The target is a bacterial DUF4258 domain-containing protein, possibly represented here by a single domain. Its binding site spans a helix, several strands and the neighbouring loops.

Target sequence: MTAKQWPAWWAWELELSPHLAKRMVDRGFTEVELRRMLEYAQGHESDVVEGRFVVAVRHAGRPWEVIVEPDGERRLLVVVTAYPVERDTP

Starting design, a 93-residue minibinder: SREARRQALLRLARDVLRLLRKYAEKQGSPEAAKILKKAERPAQVAPSWTVEDALDNIARLLDIAGALAKVSSFRPEIERKVRALRARFKRLS

Predicted complex (target, then binder):
């Protein structure tokens, strides 16, 4: 059975971009909450921007997308940005 | 003012989306369509954006426009327009 598997970079240490850090302050959510969102991530896919991935997550009952960029030289997973997306209509 | 800046950012977001729609439609490829669809998810909430939301989402949209350029027959034209939009974004940031 081939199940969806997370790539090796999923286990790398997170680095929050300055942009994301600013957004977390603005929106009032913490690194702990971000890590929880990622821990329960529902899937990932390659982003249209080369080298990045879109991680489908949930936060506060809403769907969100988290954009990540693995940095192989430093073995860090850079969290580029995160934003809520529209809920599916009923 | 803060509201004037917010409105200028919303106009910028719409301009980046217009560029994306125009060139994705001209290109007409499945790759371009996929890229356009990615841009439209953040934009679904644009009218409710704060200044901070707009800053985040415009940065994302500009990155997506760069990705469209790389798969487009219109690459030099798109890159010129994206550079102008990035300069405008920097002034509003």
């Amino acid at each position: 059975m081939t199940a969806k598997q997370w790539p090796a970079w999923w286990a790398w240490e997170l680095e929050l971009s300055p942009h994301l850090a600013k957004r977390m302050v603005d929106r009032g959510f913490t690194e702990v909450e971000l890590r929880r969102m990622l821990e329960y991530a529902q899937g990932h896919e390659s982003d249209v921007v080369e080298g990045r991935f879109v991680v489908a997550v949930r936060h506060a009952g809403r769907p969100w997308e988290v954009i990540v960029e693995p940095d192989g030289e430093r073995r860090l997973l850079v969290v580029v940005t995160a934003y809520p997306v529209e809920r599916d209509t009923p | 003012s803060r509201e004037a800046r917010r409105q200028a950012l919303l106009r910028l977001a719409r301009d980046v989306l217009r560029l994306l729609r125009k060139y994705a439609e001209k290109q007409g490829s499945p790759e371009a369509a996929k890229i356009l669809k990615k841009a439209e998810r953040p934009a679904q909430v644009a009218p409710s954006w704060t200044v901070e939301d707009a800053l985040d989402n415009i940065a994302r949209l500009l990155d997506i426009a760069g990705a469209l350029a790389k798969v487009s027959s219109f690459r030099p034209e798109i890159e010129r327009k994206v550079r102008a939009l990035r300069a405008r974004f920097k002034r509003l940031s």

Every structure and binding outcome here comes from prediction, not measurement. Binder helix 2 initially meets target E45, V48, E65 and Y83, while helix 3 reaches target H19, R23, R27, D47 and R52. Each variant mutates the working design, the best binder so far, and is compared with it.

K38→R/D63→E alters a helix 2 lysine paired with target E45 and E65 and a helix 3 aspartate paired with target R52. The change is predicted to make the binder more potent, and this becomes the working design. The salt bridges persist, and R38 adds target V54 to its contact with V48. Longer reach may help, though neither mutation is tested alone.

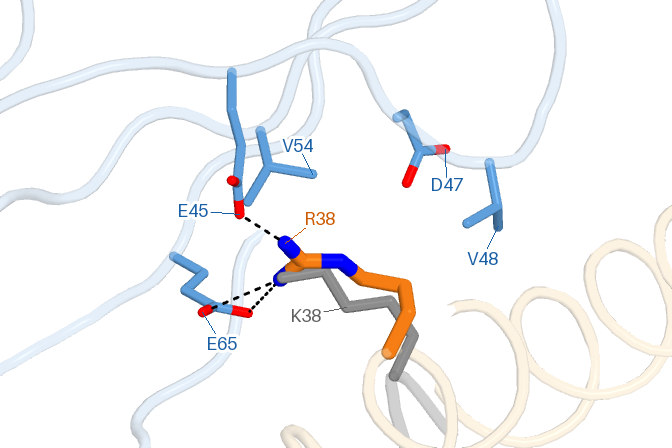
K38→R near target E45, V48, V54 and E65, with the old side chain gray, the new one orange and target residues blue. Only one of the repeated predictions is pictured each time, with dashes for its possible hydrogen bonds; only those that persist from model to model count as bonds in the text.

I35→L/E63→M replaces a helix 2 contact with target V48 and the acid facing target R52. Per the model, this probably impairs recognition severely. No reliable pose emerges. Methionine cannot form the salt bridge, and leucine's different branching may also matter.

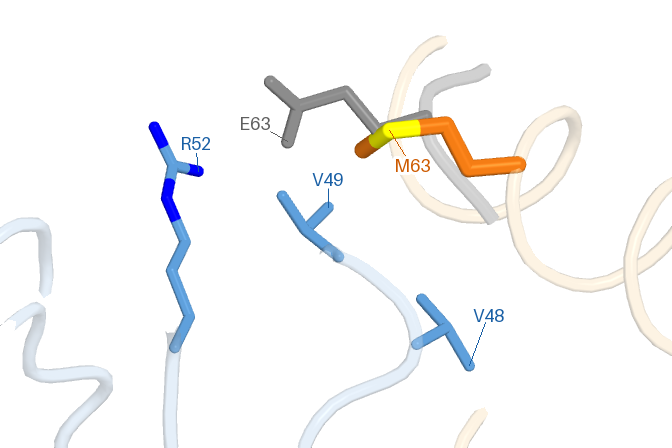
E63→M beside target V48, V49 and R52.

E52→R/D53→V changes two helix 3 acids: E52 rests against target R23, and D53 pairs with target R23 and R27. Against the working design, predicted binding is far worse. The model cannot place the binder with confidence, plausibly because an arginine-rich patch now faces a positive charge instead of two negative ones.

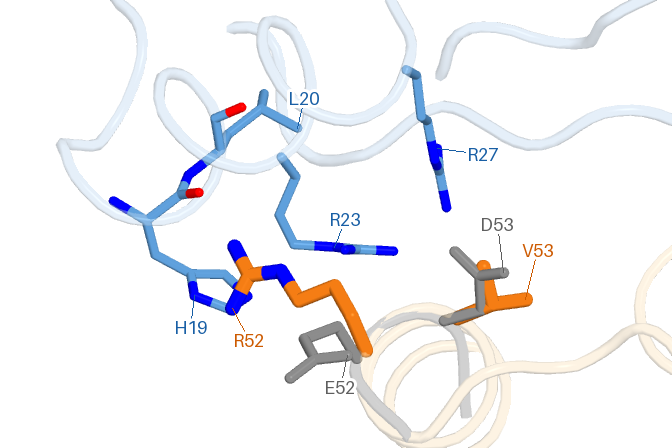
E52→R/D53→V laid onto the earlier design's pose, near target H19, R23 and R27.

R41→K/R60→N changes a helix 2 arginine paired with target E65 and D88, and a helix 3 arginine touching target D47 and I67. The predicted binding outlook is negative. K41 keeps only target E65, N60 just grazes the surface, and binder R38 trades target E45 and E65 for D47. The shorter side chains probably leave the site less well covered.

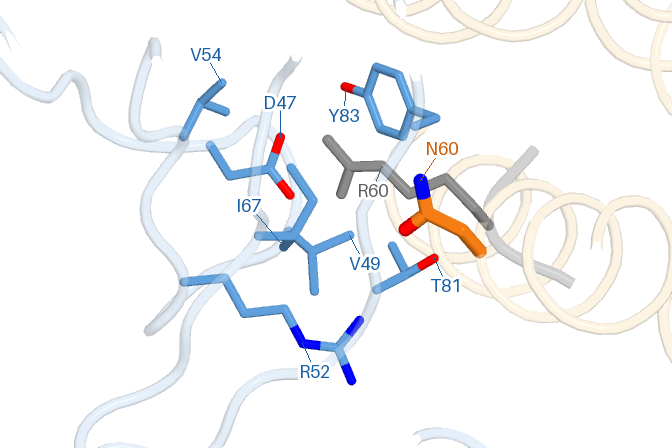
R60→N among target D47, R52, I67, T81 and Y83.

I64→Y alone replaces a helix 3 residue lying against target V48. It is predicted to render the binder far less potent. No dependable pose is found, suggesting that this hydrophobic contact has no room for a large ring.

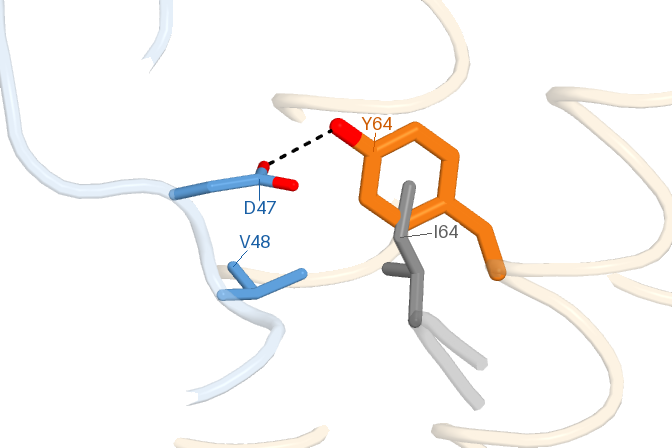
I64→Y beside target D47 and V48.

K34→R/E52→D changes a helix 2 lysine grazing target V48 and the glutamate against target R23. Per the model, recognition probably improves, and both mutations are carried forward. R34 brushes target S46 through V48, while D52 gains a backbone hydrogen bond with target R23 despite lying near like-charged D26. Either could account for the gain.

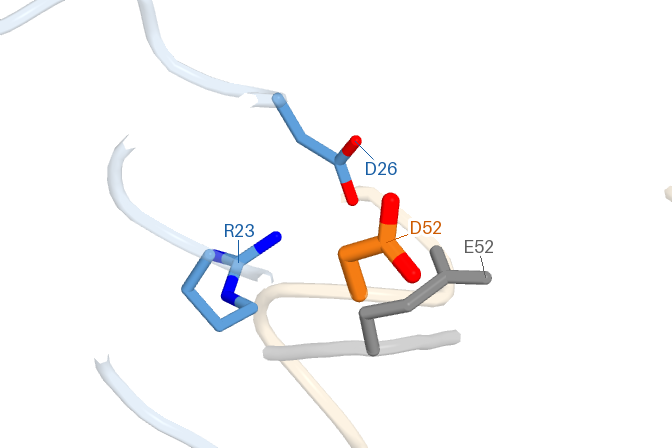
E52→D beside target R23 and D26.

R38→G removes the side chain that pairs with target E45 and E65 and touches V48 and V54. Modelled binding is judged far worse. Glycine makes no lasting contact and may also loosen the helix. As a single mutation, it marks position 38 as a likely anchor.

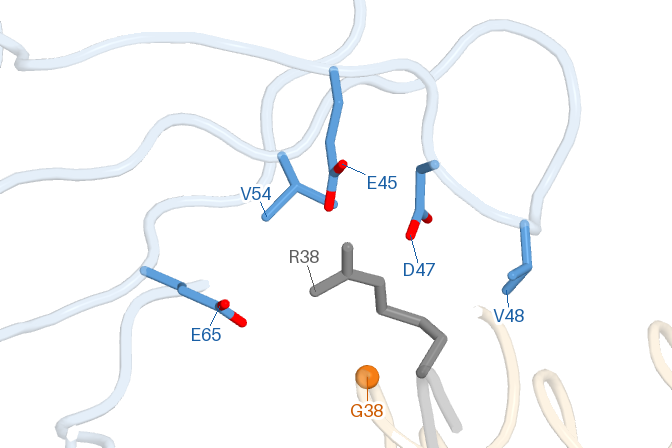
R38→G near target E45, V48, V54 and E65.

R38→K/T50→R restores lysine at that site and changes a loop threonine with no stable target contact. The predicted outlook is strongly negative, and the pose becomes uncertain. Since the starting design docks with K38, the new loop arginine is a suspect, though its effect is not isolated.

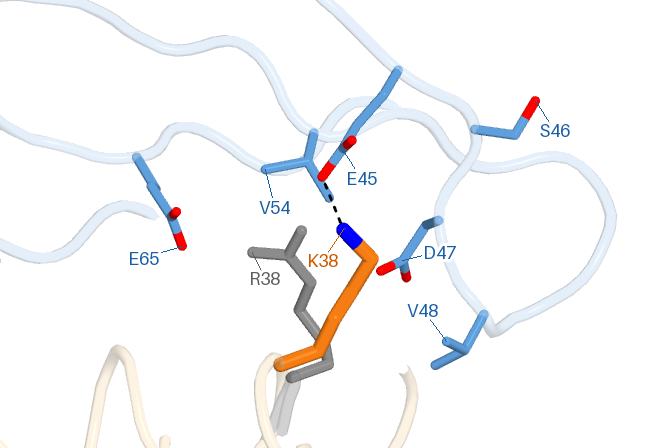
R38→K near target E45, D47, V48 and E65.

V45→I/E63→N alters a helix 2 valine touching target E86 and the acid paired with target R52. The pair is expected to make the binder much less potent. No trustworthy pose results. As with methionine, position 63 loses its charge, but again a second mutation may share the responsibility.

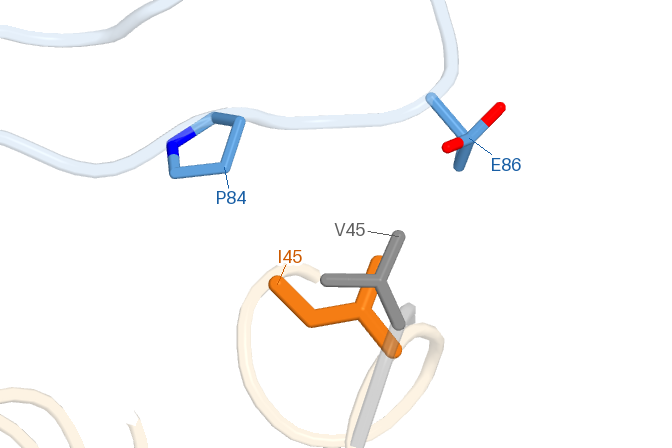
V45→I laid onto the earlier design's pose, near target P84 and E86.

R41→S/E63→D shortens the arginine contacting target E65 and V85 and the glutamate paired with target R52. Per the model, recognition probably stays about the same, and the working design stands. S41 hydrogen-bonds to target E65 and D63 keeps the salt bridge, so preserving both partners may be enough.

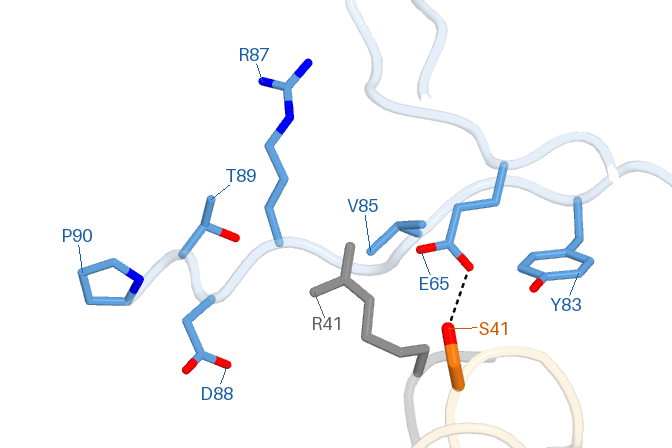
R41→S near target E65, Y83 and V85.

R41→H/P42→I changes the same arginine and the adjacent proline, which sits against target Y83. Predicted binding is judged far worse. H41 gives up target E65 for the R87 backbone and P90, while I42 still meets target Y83. Losing the acidic partner or changing the helix geometry could explain this.

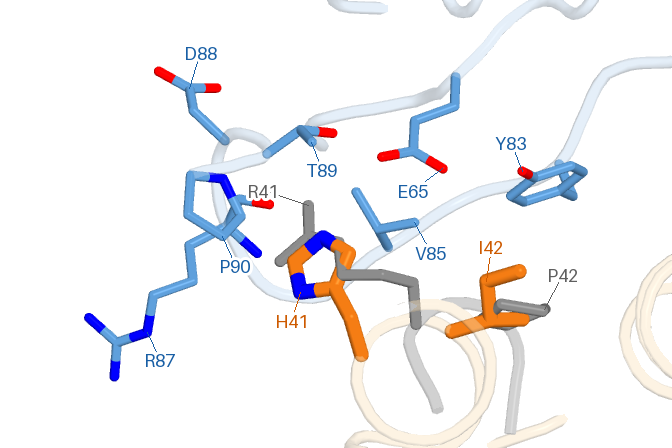
R41→H/P42→I near target E65, Y83, R87 and P90.

D52→I replaces the aspartate lying between target R23 and D26. The predicted outlook is neutral, so the mutation is not kept. Isoleucine leans on both residues without the backbone hydrogen bond. An acid seems optional here, perhaps because the neighbouring charges offset each other.

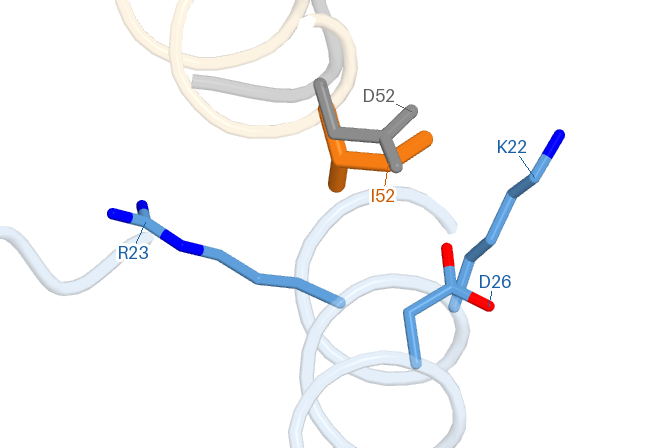
D52→I beside target K22, R23 and D26.

R41→E/P42→V again changes the residues contacting target E65, V85 and Y83. It is predicted to render the binder far less potent. The model finds no convincing pose. Repulsion between binder E41 and target E65 is plausible, alongside any cost of losing the proline.

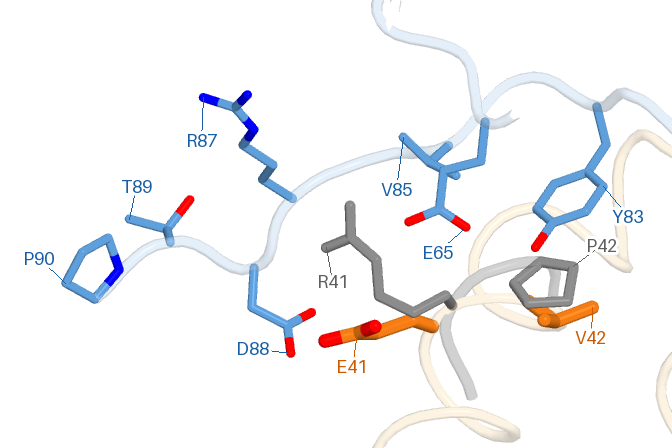
R41→E/P42→V near target E65, Y83 and D88.

P42→V/L55→H replaces the proline against target Y83 and a helix 3 leucine skimming target H19. Per the model, this probably impairs recognition. V42 still touches target Y83, but H55 has no lasting partner. Every proline replacement fares poorly, hinting that its shape matters, though none comes alone.

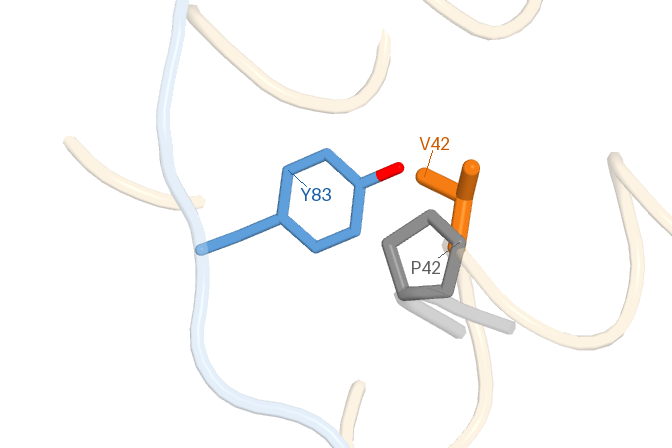
P42→V beside target Y83.

R60→Y replaces an arginine that pairs with target D47 and touches I67 but sits near positively charged target R52. Modelled binding is judged far better, and this becomes the working design. Y60 hydrogen-bonds to target D47 and lies against I67 and T81, while binder R38 picks up the salt bridge to target D47. The ring probably relieves repulsion while filling space that asparagine could not.

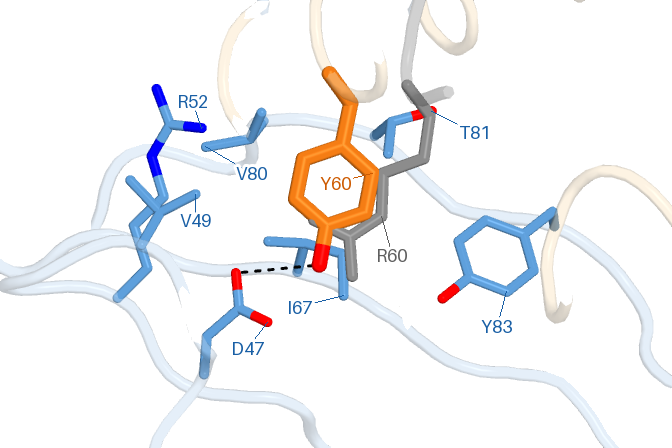
R60→Y among target D47, R52, I67, T81 and Y83.

Q44→R/N57→F removes two hydrogen-bonding amides, one on helix 2 reaching the target E86 backbone and one on helix 3 reaching target T81. The predicted outlook is strongly negative. R44 pairs with target E86, but F57 finds no stable contact and the binder shifts, separating its R38 from target E45. The new salt bridge apparently cannot make up for the disturbed fit.

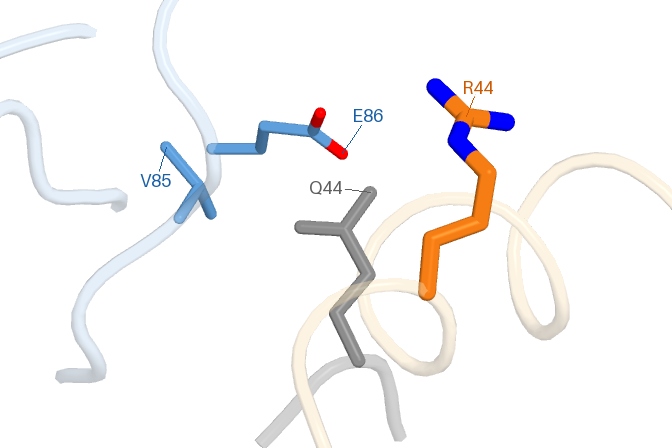
Q44→R beside target V85 and E86.

R34→K/V45→M changes residues touching target V48 and P84, respectively. The pair is predicted to leave potency about level and is not kept. K34 only brushes target V48, while M45 maintains contact with target P84, suggesting some latitude at both positions.

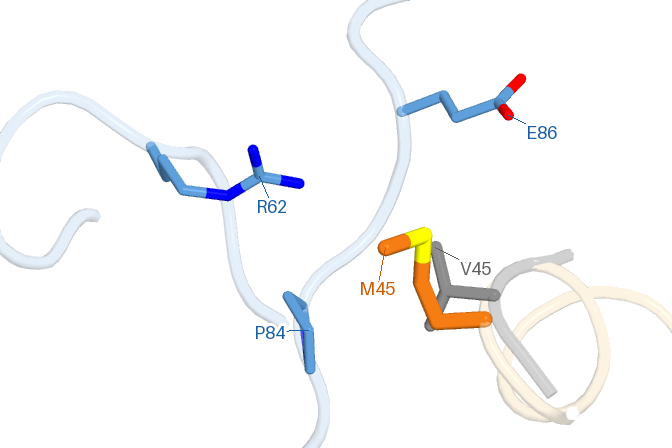
V45→M near target R62, P84 and E86.

V45→A/N57→S trims the valine against target P84 and the asparagine bonded to target T81. Per the model, recognition probably suffers greatly. A45 scarcely reaches target P84, and S57 loses its hold on the target. Both side chains may simply be too short.

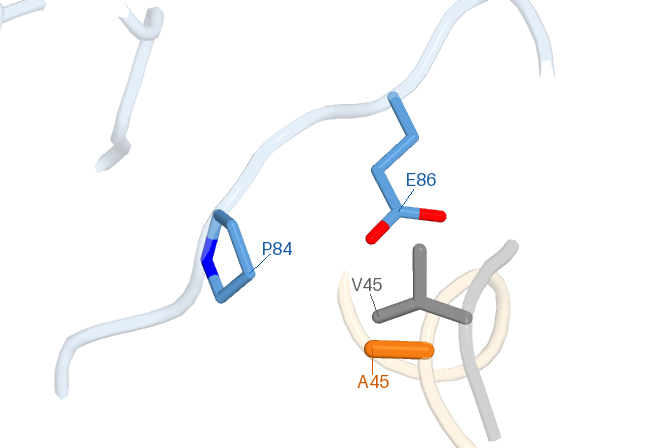
V45→A near target P84 and E86.

E63→D/E79→R changes a glutamate that now only grazes target V49 and R52, and a helix 4 glutamate with no stable target contact. Predicted binding is judged better, and both mutations are kept. D63 nestles against those two target residues and restores the salt bridge, so the shorter acid may suit the interface with Y60 present. R79 makes no lasting contact, leaving any contribution from it unexplained.

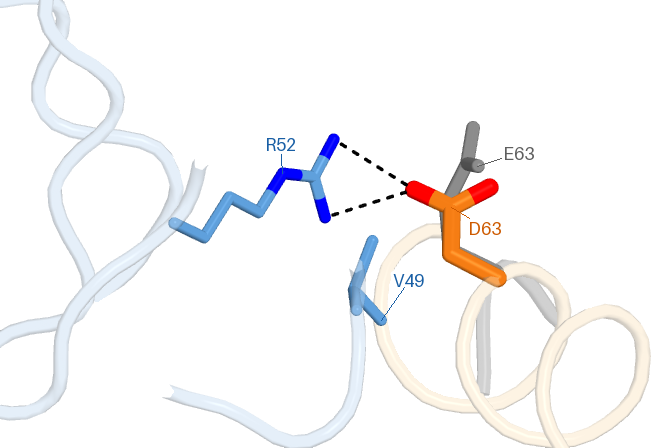
E63→D beside target V49 and R52.

This is the best design overall, with a confidently modelled interface and far better predicted binding than the start. It carries K34→R/K38→R/E52→D/R60→Y/E79→R, with position 63 back at its original aspartate.

Final design: SREARRQALLRLARDVLRLLRKYAEKQGSPEAARILKRAERPAQVAPSWTVDDALDNIAYLLDIAGALAKVSSFRPEIRRKVRALRARFKRLS

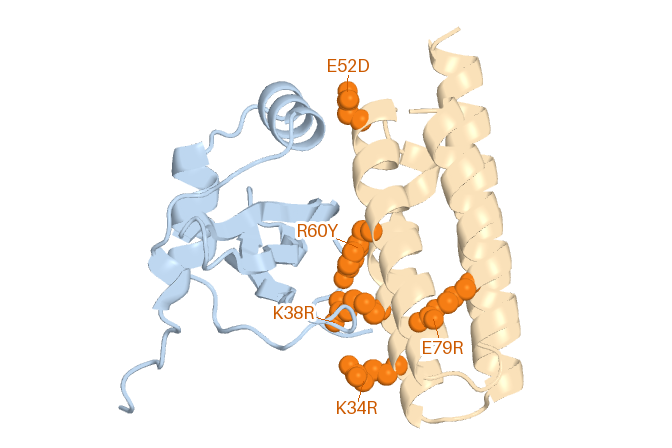
The final complex, with the target pale blue, the binder pale orange and side chains that differ from the start as orange spheres.

The predictions favor a binder with arginine at 38 for target E45, D47 and E65, and tyrosine at 60 to hydrogen-bond with target D47 and cover I67, T81 and Y83. Single mutations support both, as well as isoleucine over tyrosine at 64, beside target V48.

With less direct evidence, they favor acids at binder 53 and 56 for the target helix bearing R23 and R27, and aspartate at 63 for target R52. Binder 41 does best with a donor that reaches target E65, and 45 with a hydrophobic side chain large enough to meet target P84. Binder I35, P42, Q44 and N57 appear worth keeping, while 34 and 52 allow some variation.

The models argue against glycine at 38 and a large aromatic at 64. Paired mutations also caution against an acid at 41, arginine at 50 or 52, and loss of the negative charge at 53 or 63.